Nanobody variants against O-phospho-L-seryl-tRNA:Cys-tRNA synthase 1

The target is O-phospho-L-seryl-tRNA:Cys-tRNA synthase 1 from Archaeoglobus fulgidus.

Target sequence: DFINIDPLQTGGKLTEEARQALLEWGDGYSVCDFCTTGRLDEIKTPPIHDFIHNQLPKFLGCDVARVTNGAREAKFAVMHSLAKKDAWVVMDENCHYSSYVAAERAGLNIALVPKTDYPDYAITPENFAQTIEETKKRGEVVLALITYPDGNYGNLPDVKKIAKVCSEYDVPLLVNGAYAIGRMPVSLKEIGADFIVGSGHKSMAASGPIGVMGMKEEWAEIVLRRSEKYKNKEVELLGCTARGATIITLMASFPHVRERIKRWDEEVEKARRFAAEMEKLGIKQLGDNPHNHDLMFFHAEVLYEISKKAKGGRFFLYRELKSRKIHGIKPGLTRYFKLSTYGLSDEEVDYVLNAFKEIIEKYS

Starting nanobody sequence: EVQLVESGGGLVQPGGSLRLSCAASGFTFSSYEMSWVRQAPGKGLEWVASISSSGSETDYVDSVKGRFTISRDNAKKSLYLQMNSLRAEDTAVYYCARDTNSIMAFDYRGQGTLVTVSS

Predicted complex (target, then binder):
Amino acid sequence: DFINIDPLQTGGKLTEEARQALLEWGDGYSVCDFCTTGRLDEIKTPPIHDFIHNQLPKFLGCDVARVTNGAREAKFAVMHSLAKKDAWVVMDENCHYSSYVAAERAGLNIALVPKTDYPDYAITPENFAQTIEETKKRGEVVLALITYPDGNYGNLPDVKKIAKVCSEYDVPLLVNGAYAIGRMPVSLKEIGADFIVGSGHKSMAASGPIGVMGMKEEWAEIVLRRSEKYKNKEVELLGCTARGATIITLMASFPHVRERIKRWDEEVEKARRFAAEMEKLGIKQLGDNPHNHDLMFFHAEVLYEISKKAKGGRFFLYRELKSRKIHGIKPGLTRYFKLSTYGLSDEEVDYVLNAFKEIIEKYS
Amino acid sequence: EVQLVESGGGLVQPGGSLRLSCAASGFTFSSYEMSWVRQAPGKGLEWVASISSSGSETDYVDSVKGRFTISRDNAKKSLYLQMNSLRAEDTAVYYCARDTNSIMAFDYRGQGTLVTVSS
């Protein structure tokens, strides 16, 4: 056994129910809204159609939802549906790489909302407004995107204010909630945005690739437009084979996920305790302070200075942690690194904290 | 496409000198901190030295400090490692790496260049 602190690998751990469902239903079945007959008729907890069209919209706080092959497909579907020649998407500088490539594939120009400087690296509503205004001088802004939280610093920008800014400029807002949906309470209606996307394999205790997307009903005619060439097919979504066994795990984990988000305050307090103890070791937590998410980014000058004298140099931290069965910090990182405490017990958090303390003392 | 091409390795006697070069292309070289890492036969990777994007700051692992000098020429998109007073324990394949010291510590893609220090 080992302790995993990699943010990519903490919110996707399968439930026992999902593991059993994968064994029972994990054959290579094609799955789509219209392909739920035969063996798939036997799936009762819940039926696939009911999950997608009834349970998921309620969970996301939206009118219409779909399952996709990861958040990247969902982002692309929204972007491509709204794309026009020479048009722009305005998106935060802290966004995930998949937002860049979705915009590129959709043929959109990208304008980046700058993050603030060290130590906060924040995306502010004011900078969002300035970037939209400036970009409108260059061409049509068809969409804004905000990452909530970002995957580097774990910052949770003020998305309600950002949604108001976007509304004032008549720009729809897409909330990329890959590290939020399934970990913390999130509602599209409460945010006031137009689209929300999430990642099942990052945050909804599901095997991937699988994503979710939600939208206001007014956008469904555009984003979920039907093909003029084939009956009952939605042009922007990838076809029947895209959701195989992964939707089974998403659905089987869903009751657990609905309950665990109610305990989000406990995860935040656990992260804050971890960060406070790291500060006592000279390892400073960057980004939002107080911190509001399980994903944390640290500036560890003390570990970098140790790396100059340790055997292996900057590889020493990885090796020291791995020898203590702590995984998730990549080889060669010392001065800066990110990690997540999501889903760790208090005992496991203490073990990781003690490991950092012991490592620093070893080289003191 | 990002490319890093190392050269300048060879066989040298203890106490000797070598200068390694790395030709970079496919990215904005002057925007990146650069590093040398090495791997001795049958051993793990070891960080050797780093240099800031401007070239104004350098850092070394203690075992090479005073003997090795990292430098760069941003106009030529080249990274260098001057290695003096070579010892047997410096025998390794040396890799040039982009350095992001936050998310991806080392991005090395070249074949490396072999330095053998032997009597």
């Amino acid at each position: 056994d080992f302790i995993n602190i990699d943010p990519l690998q903490t919110g996707g751990k399968l439930t026992e129910e999902a593991r059993q469902a994968l064994l029972e239903w994990g054959d290579g079945y094609s799955v789509c809204d219209f392909c739920t007959t035969g063996r798939l008729d036997e799936i009762k907890t819940p039926p696939i159609h009911d999950f997608i069209h009834n349970q998921l919209p309620k969970f996301l706080g939206c009118d219409v939802a779909r399952v996709t092959n990861g958040a990247r497909e969902a982002k692309f579907a929204v972007m491509h549906s709204l794309a026009k020649k020479d048009a722009w998407v305005v998106m935060d500088e802290n966004c995930h790489y998949s937002s860049y490539v979705a915009a590129e594939r959709a043929g959109l120009n990208i304008a980046l909302v700058p993050k603030t400087d060290y130590p906060d690296y924040a995306i502010t509503p004011e900078n969002f407004a300035q970037t939209i205004e400036e970009t409108k001088k260059r061409g049509e802004v068809v969409l804004a995107l905000i990452t909530y939280p970002d995957g580097n610093y774990g910052n949770l920008p003020d998305v309600k204010k950002i949604a108001k800014v976007c509304s004032e400029y008549d720009v729809p807002l897409l909330v990329n909630g890959a590290y939020a949906i399934g970990r913390m309470p999130v509602s599209l209606k409460e945010i006031g945005a137009d689209f929300i996307v999430g990642s099942g394999h990052k945050s909804m205790a599901a095997s991937g690739p699988i994503g979710v997307m939600g939208m206001k009903e007014e956008w469904a005619e555009i984003v979920l437009r039907r093909s003029e060439k084939y009956k009952n097919k939605e042009v922007e979504l990838l076809g029947c084979t895209a959701r195989g066994a992964t939707i089974i795990t998403l659905m089987a984990s869903f009751p657990h996920v609905r309950e665990r988000i109610k305990r989000w305050d406990e995860e935040v307090e656990k992260a804050r305790r971890f960060a406070a103890e790291m500060e006592k070791l000279g390892i400073k937590q960057l980004g939002d302070n107080p911190h509001n998410h399980d994903l944390m980014f640290f500036h560890a000058e003390v570990l970098y200075e140790i790396s100059k004298k340790a055997k292996g140099g900057r590889f020493f931290l990885y090796r020291e942690l791995k020898s203590r069965k702590i995984h998730g910090i990549k080889p060669g990182l010392t001065r800066y690194f990110k990690l997540s405490t999501y889903g760790l017990s208090d005992e496991e958090v203490d073990y990781v904290l003690n490991a950092f303390k012991e490592i620093i003392e070893k080289y003191s | 496409e990002v490319q890093l091409v190392e050269s300048g390795g060879g066989l040298v006697q203890p106490g000797g000198s070598l200068r390694l070069s790395c030709a970079a292309s496919g990215f904005t070289f002057s925007s990146y901190e650069m590093s040398w890492v090495r791997q001795a036969p049958g051993k793990g990777l070891e960080w050797v030295a780093s240099i800031s994007s401007s070239g104004s700051e350098t850092d070394y692992v203690d075992s090479v400090k005073g003997r090795f000098t990292i430098s760069r020429d941003n106009a030529k998109k080249s990274l260098y490692l001057q290695m003096n007073s070579l010892r047997a324990e410096d025998t390794a394949v040396y890799y040039c790496a982009r350095d992001t010291n936050s998310i991806m510590a080392f991005d090395y893609r070249g074949q490396g260049t072999l330095v053998t220090v032997s009597s």

Every structure and every change in binding described here is a computed prediction, not a measurement.

1. Is it true that M104->E/A105->G, in the binder's CDR3 loop, would impair recognition of the target? No, recognition is predicted to improve. M104 only grazes target L333, whereas E104 forms a salt bridge with target K330, a lysine in the same target loop. Next door, A105 brushes target P331 and L333, and G105 keeps only the light touch on L333. The new charge pair is a plausible source of the gain, though this candidate cannot separate the two replacements. Both are carried forward.

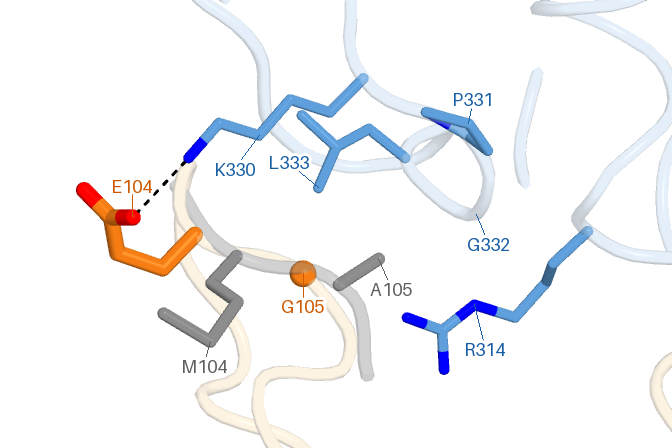
M104->E/A105->G, with old side chains in gray, new ones in orange, and target residues, including K330, P331 and L333, in blue. The close-ups each come from a single predicted structure, whose polar contacts are dashed; the description keeps to bonds found in a majority of the models.

2. How does the S102->A/E104->M variant bind compared with the best design so far? It is predicted to bind far more weakly, with no reliable placement on the target. In CDR3, S102 lightly touches target L333 and Y336, and alanine removes its hydroxyl. Methionine at 104 gives up the charge that pairs with target K330. Either loss could matter, and neither replacement is kept.

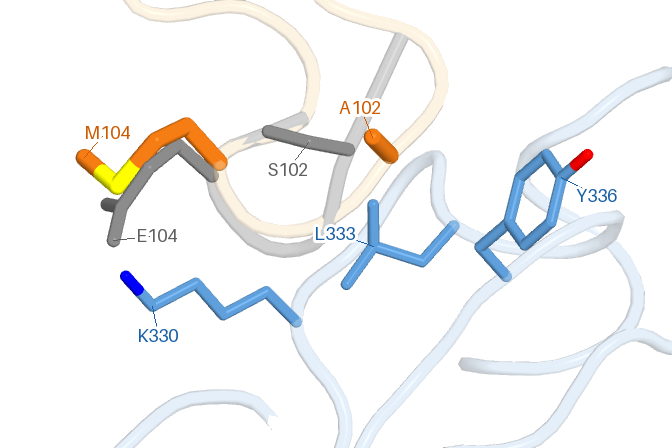
S102->A/E104->M, shown with target K330, L333 and Y336.

3. Does N101->V/S102->M weaken or strengthen the binder's grip? It greatly weakens the predicted grip and is set aside. Both CDR3 residues make only glancing contacts beforehand, N101 with target R335 and Y336, and S102 with target L333 and Y336. Two hydrophobic side chains in place of small polar ones may crowd or reshape the loop, but the modelled complex is too uncertain to show the cause.

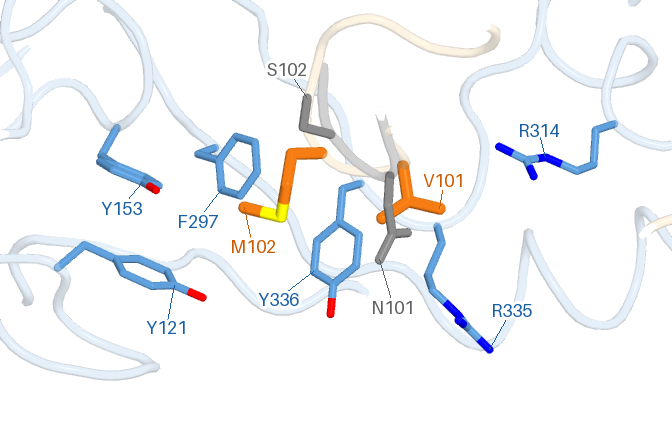
N101->V/S102->M, with target residues including F297, R335 and Y336.

4. Would D59->E, in the binder's CDR2, impair recognition? Yes, predicted recognition suffers badly, and no trustworthy bound arrangement emerges. D59 hydrogen-bonds to target Y304, forms a salt bridge with target K308 and rests against both of these helix residues. Glutamate has the same charge but is one methylene longer, which suggests that the exact position of the carboxylate matters here. D59 stays.

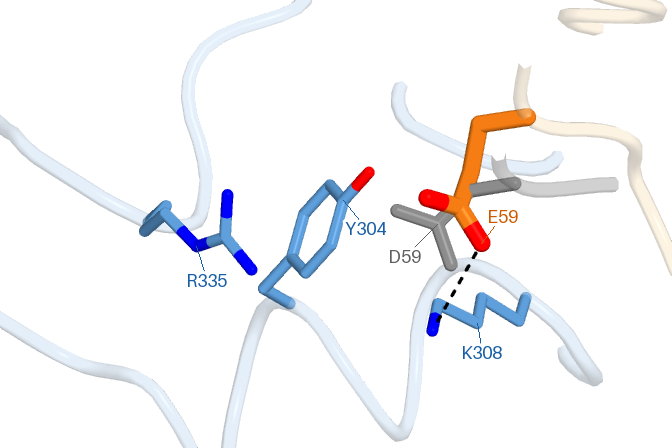
D59->E, shown with target Y304, K308 and R335.

5. How does binding by D99->V/I103->E compare with that of the best design so far? It is expected to be much weaker, and the binder's position becomes uncertain. Within CDR3, D99 forms a salt bridge with target R314, while I103 lies against target N152, F297, F337 and K338. Valine cannot make the charge pair, and glutamate brings a charge to a partly aromatic surface. Either mismatch could be responsible, and both replacements are dropped.

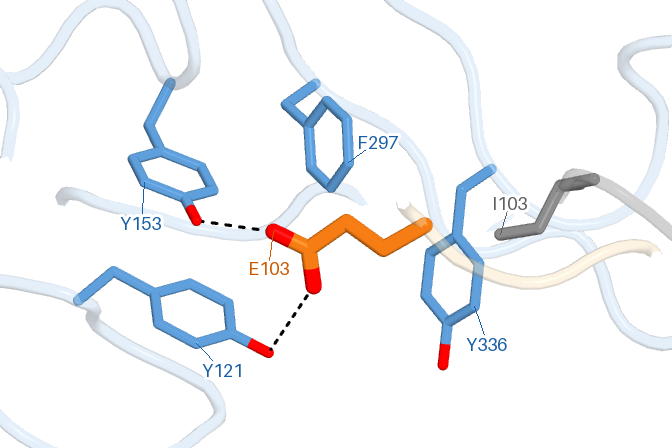
I103->E, with the old binder laid onto the new pose and target Y121, Y153, F297 and Y336 drawn.

6. Would you say that N101->G/I103->W loosens or tightens the grip? It tightens the predicted grip slightly. W103 keeps the packing against target N152, F297 and K338 and exchanges target F337 for Y153. G101 just brushes target Y336, without asparagine's faint contact with target R335. A broad indole ring may suit these aromatic neighbours, and glycine may help CDR3 accommodate it, but their separate shares are unknown. This candidate becomes the best design so far.

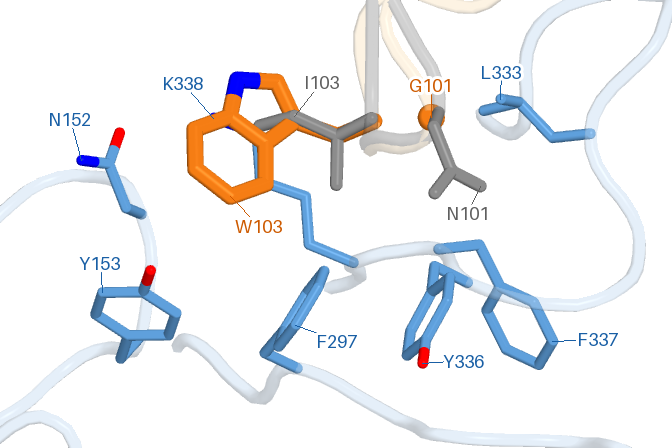
N101->G/I103->W, with target residues including N152, Y153, F297 and K338.

7. Is it true that S50->K, in CDR2, would impair recognition? It is: predicted recognition falls sharply, and the binder finds no convincing position. S50 sits just within reach of target R314, the arginine that pairs with binder D99. Lysine would put a long, positive side chain beside that positive group, so repulsion or crowding is a reasonable guess. The replacement is not kept.

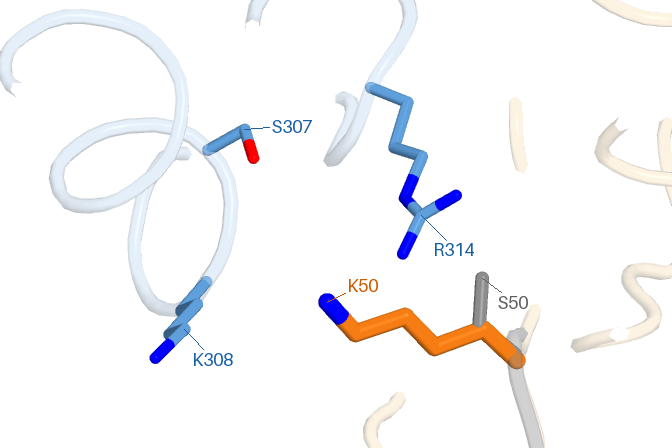
S50->K, with the old binder laid onto the new pose and target S307, K308 and R314 drawn.

8. How does the S50->N variant bind relative to the best design so far? It is predicted to bind about equally well. Asparagine keeps serine's faint contact with target R314 and adds another with target Y304, but gains no hydrogen bond. A modest, neutral polar side chain seems to be tolerated here without adding much. The best design so far is unchanged.

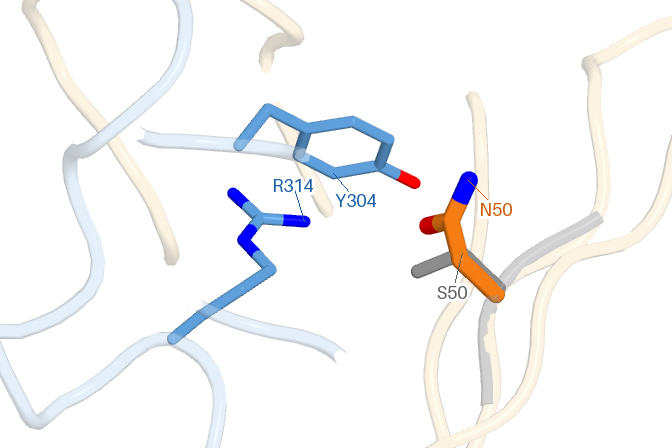
S50->N, shown with target Y304 and R314.

9. Does E104->M on its own weaken or strengthen the grip? It weakens the predicted grip severely, leaving no dependable model of the complex. Methionine has a similar reach to glutamate but no charge to offer target K330. Since binder G105 stays in place, this candidate isolates position 104 and supports the idea that its salt bridge contributes to the gain in the first candidate. E104 is retained.

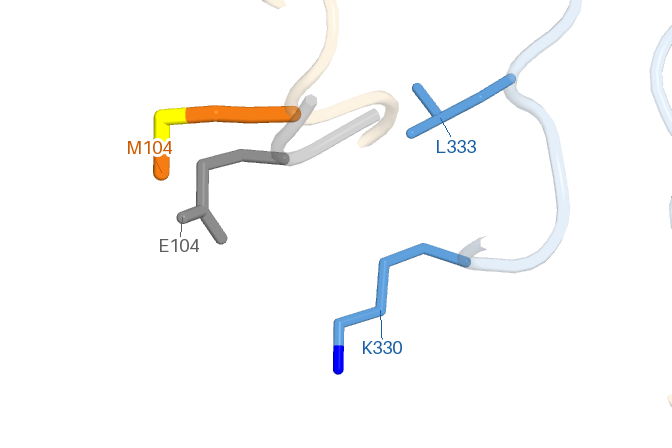
E104->M, shown with target K330 and L333.

10. Would S50->T impair recognition of the target? No, recognition is predicted to improve slightly. Where serine merely grazes target R314, threonine makes a hydrogen bond to it. Both side chains carry a hydroxyl, so threonine's extra methyl may help hold that group in a useful direction, without lysine's charge or asparagine's different geometry. T50 joins the best design so far.

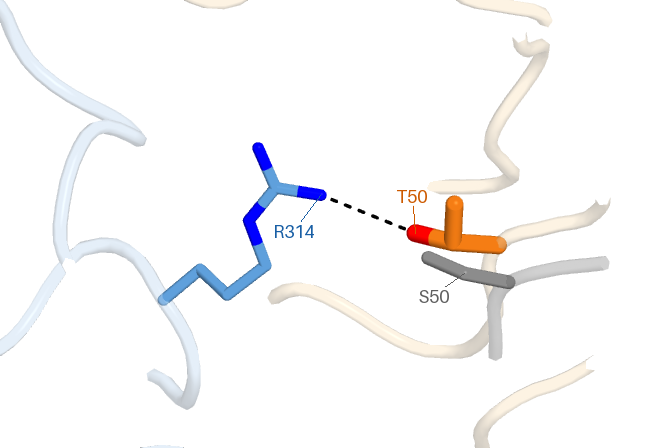
S50->T, shown with target R314.

11. How does D99->W/G105->I compare in binding with the best design so far? Its computed binding is far weaker, and where it would sit is unclear. Tryptophan removes the salt bridge from binder D99 to target R314 and adds a bulky ring. Isoleucine puts a branched side chain where G105 skims target P331 and L333, and may restrict the CDR3 backbone. These effects cannot be separated, and neither replacement is adopted.

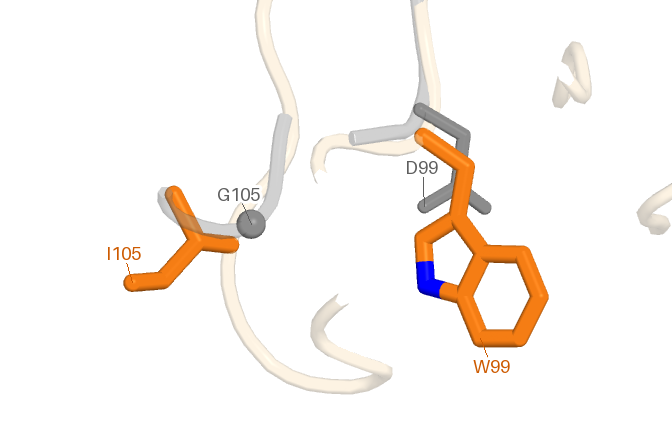
D99->W/G105->I, with the old binder laid onto the new pose and only the binder drawn.

12. And does D99->F/G105->I strengthen or weaken the grip? It too weakens the predicted grip greatly, without yielding a credible bound structure. Phenylalanine is smaller than tryptophan but is equally unable to form a salt bridge with target R314. All three replacements of D99 remove its charge, which suggests a common cause. Each comes with a second replacement, however, and here I105 may share the blame. D99 and G105 remain.

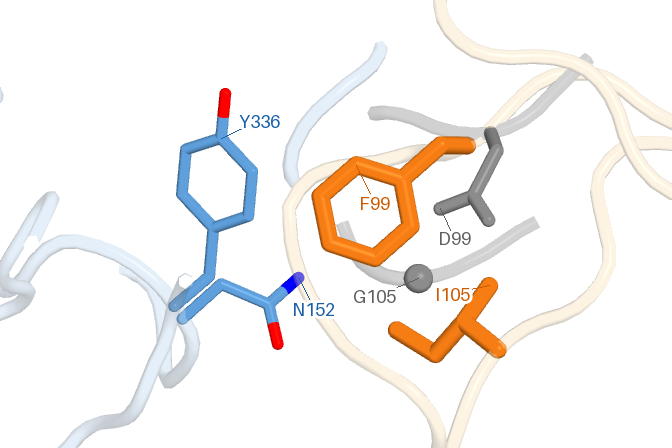
D99->F/G105->I, with the old binder laid onto the new pose and target N152 and Y336 drawn.

13. Is it true that S102->I/F106->L would impair recognition? Yes, the predicted loss is large, and the binder cannot be placed with confidence. In the best design so far, S102 rests against target F297, and F106 nestles against target R314, F315 and G332. Leucine lacks the flat ring that suits arginine and phenylalanine neighbours, while isoleucine adds bulk at 102. Either could disturb CDR3, and the pair is discarded.

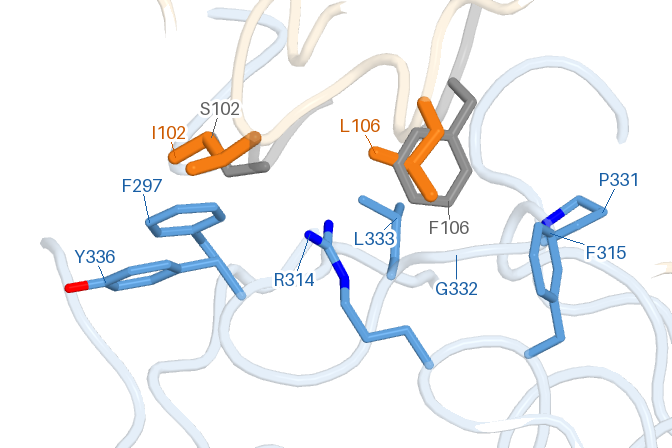
S102->I/F106->L, with target residues including F297, R314, F315 and G332.

14. How does S102->I alone bind compared with the best design so far? It is predicted to bind far more weakly. I102 keeps the contact with target F297 and adds packing against target Y336, but other parts of the interface shift. Binder T50 loses its hydrogen bond to target R314, framework W47 loses its packing against target F315, and binder K43 comes near the like charge of target K311. Binder G44 gains a backbone hydrogen bond to target R319, and W47 now meets target S307, but these apparently do not compensate. The larger side chain may be changing how the whole nanobody sits. It could also explain the previous result without any harm from F106->L. S102 stays.

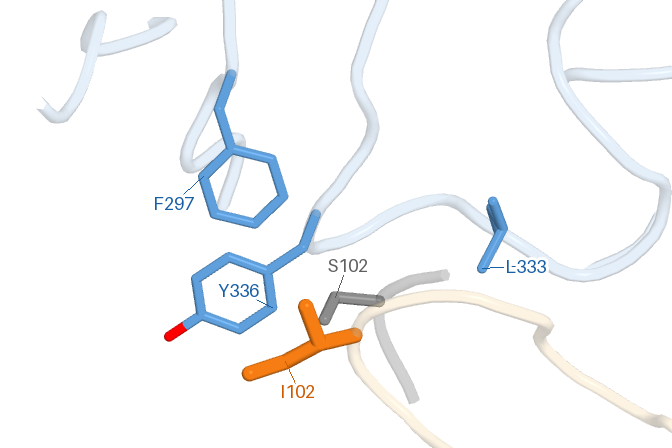
S102->I, shown with target F297, L333 and Y336.

The best design overall is candidate 10, which carries S50->T/N101->G/I103->W/M104->E/A105->G. It is predicted to bind far better than the starting nanobody, and its interface is modelled with moderate confidence.

Final sequence: EVQLVESGGGLVQPGGSLRLSCAASGFTFSSYEMSWVRQAPGKGLEWVATISSSGSETDYVDSVKGRFTISRDNAKKSLYLQMNSLRAEDTAVYYCARDTGSWEGFDYRGQGTLVTVSS

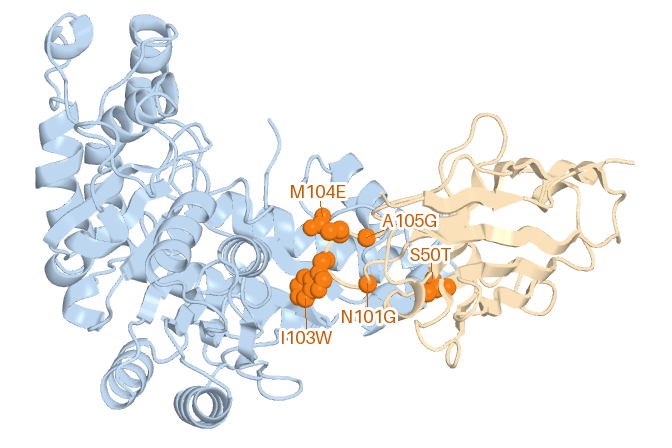
The whole final complex, with the target in pale blue, the binder in pale orange and the side chains that differ from the start as orange spheres.

What, then, does this target want from a binder? The predictions favor acidic side chains that meet its basic ones: binder D59 at target K308, D99 at target R314 and E104 at target K330. Single replacements support D59 and E104, while the case for D99 rests on its contact and on paired replacements. Threonine at binder position 50 offers a small advantage, as does W103 together with G101, its ring lying against target Y153 and F297.

Packing completes the modelled interface. Binder V37, L45, W47 and F106 gather around target F315, and binder L45, W47 and D62 make backbone hydrogen bonds to target R319, G312 and K308, respectively, though none of these binder positions is tested alone. The predictions favor keeping that hydrophobic surface, a small serine at 102 and, less certainly, glycine at 105. They argue against a lysine beside target R314, a longer acid at binder position 59, hydrophobic replacements for the salt-bridging acids, and extra bulk at 102, even when it adds a local contact.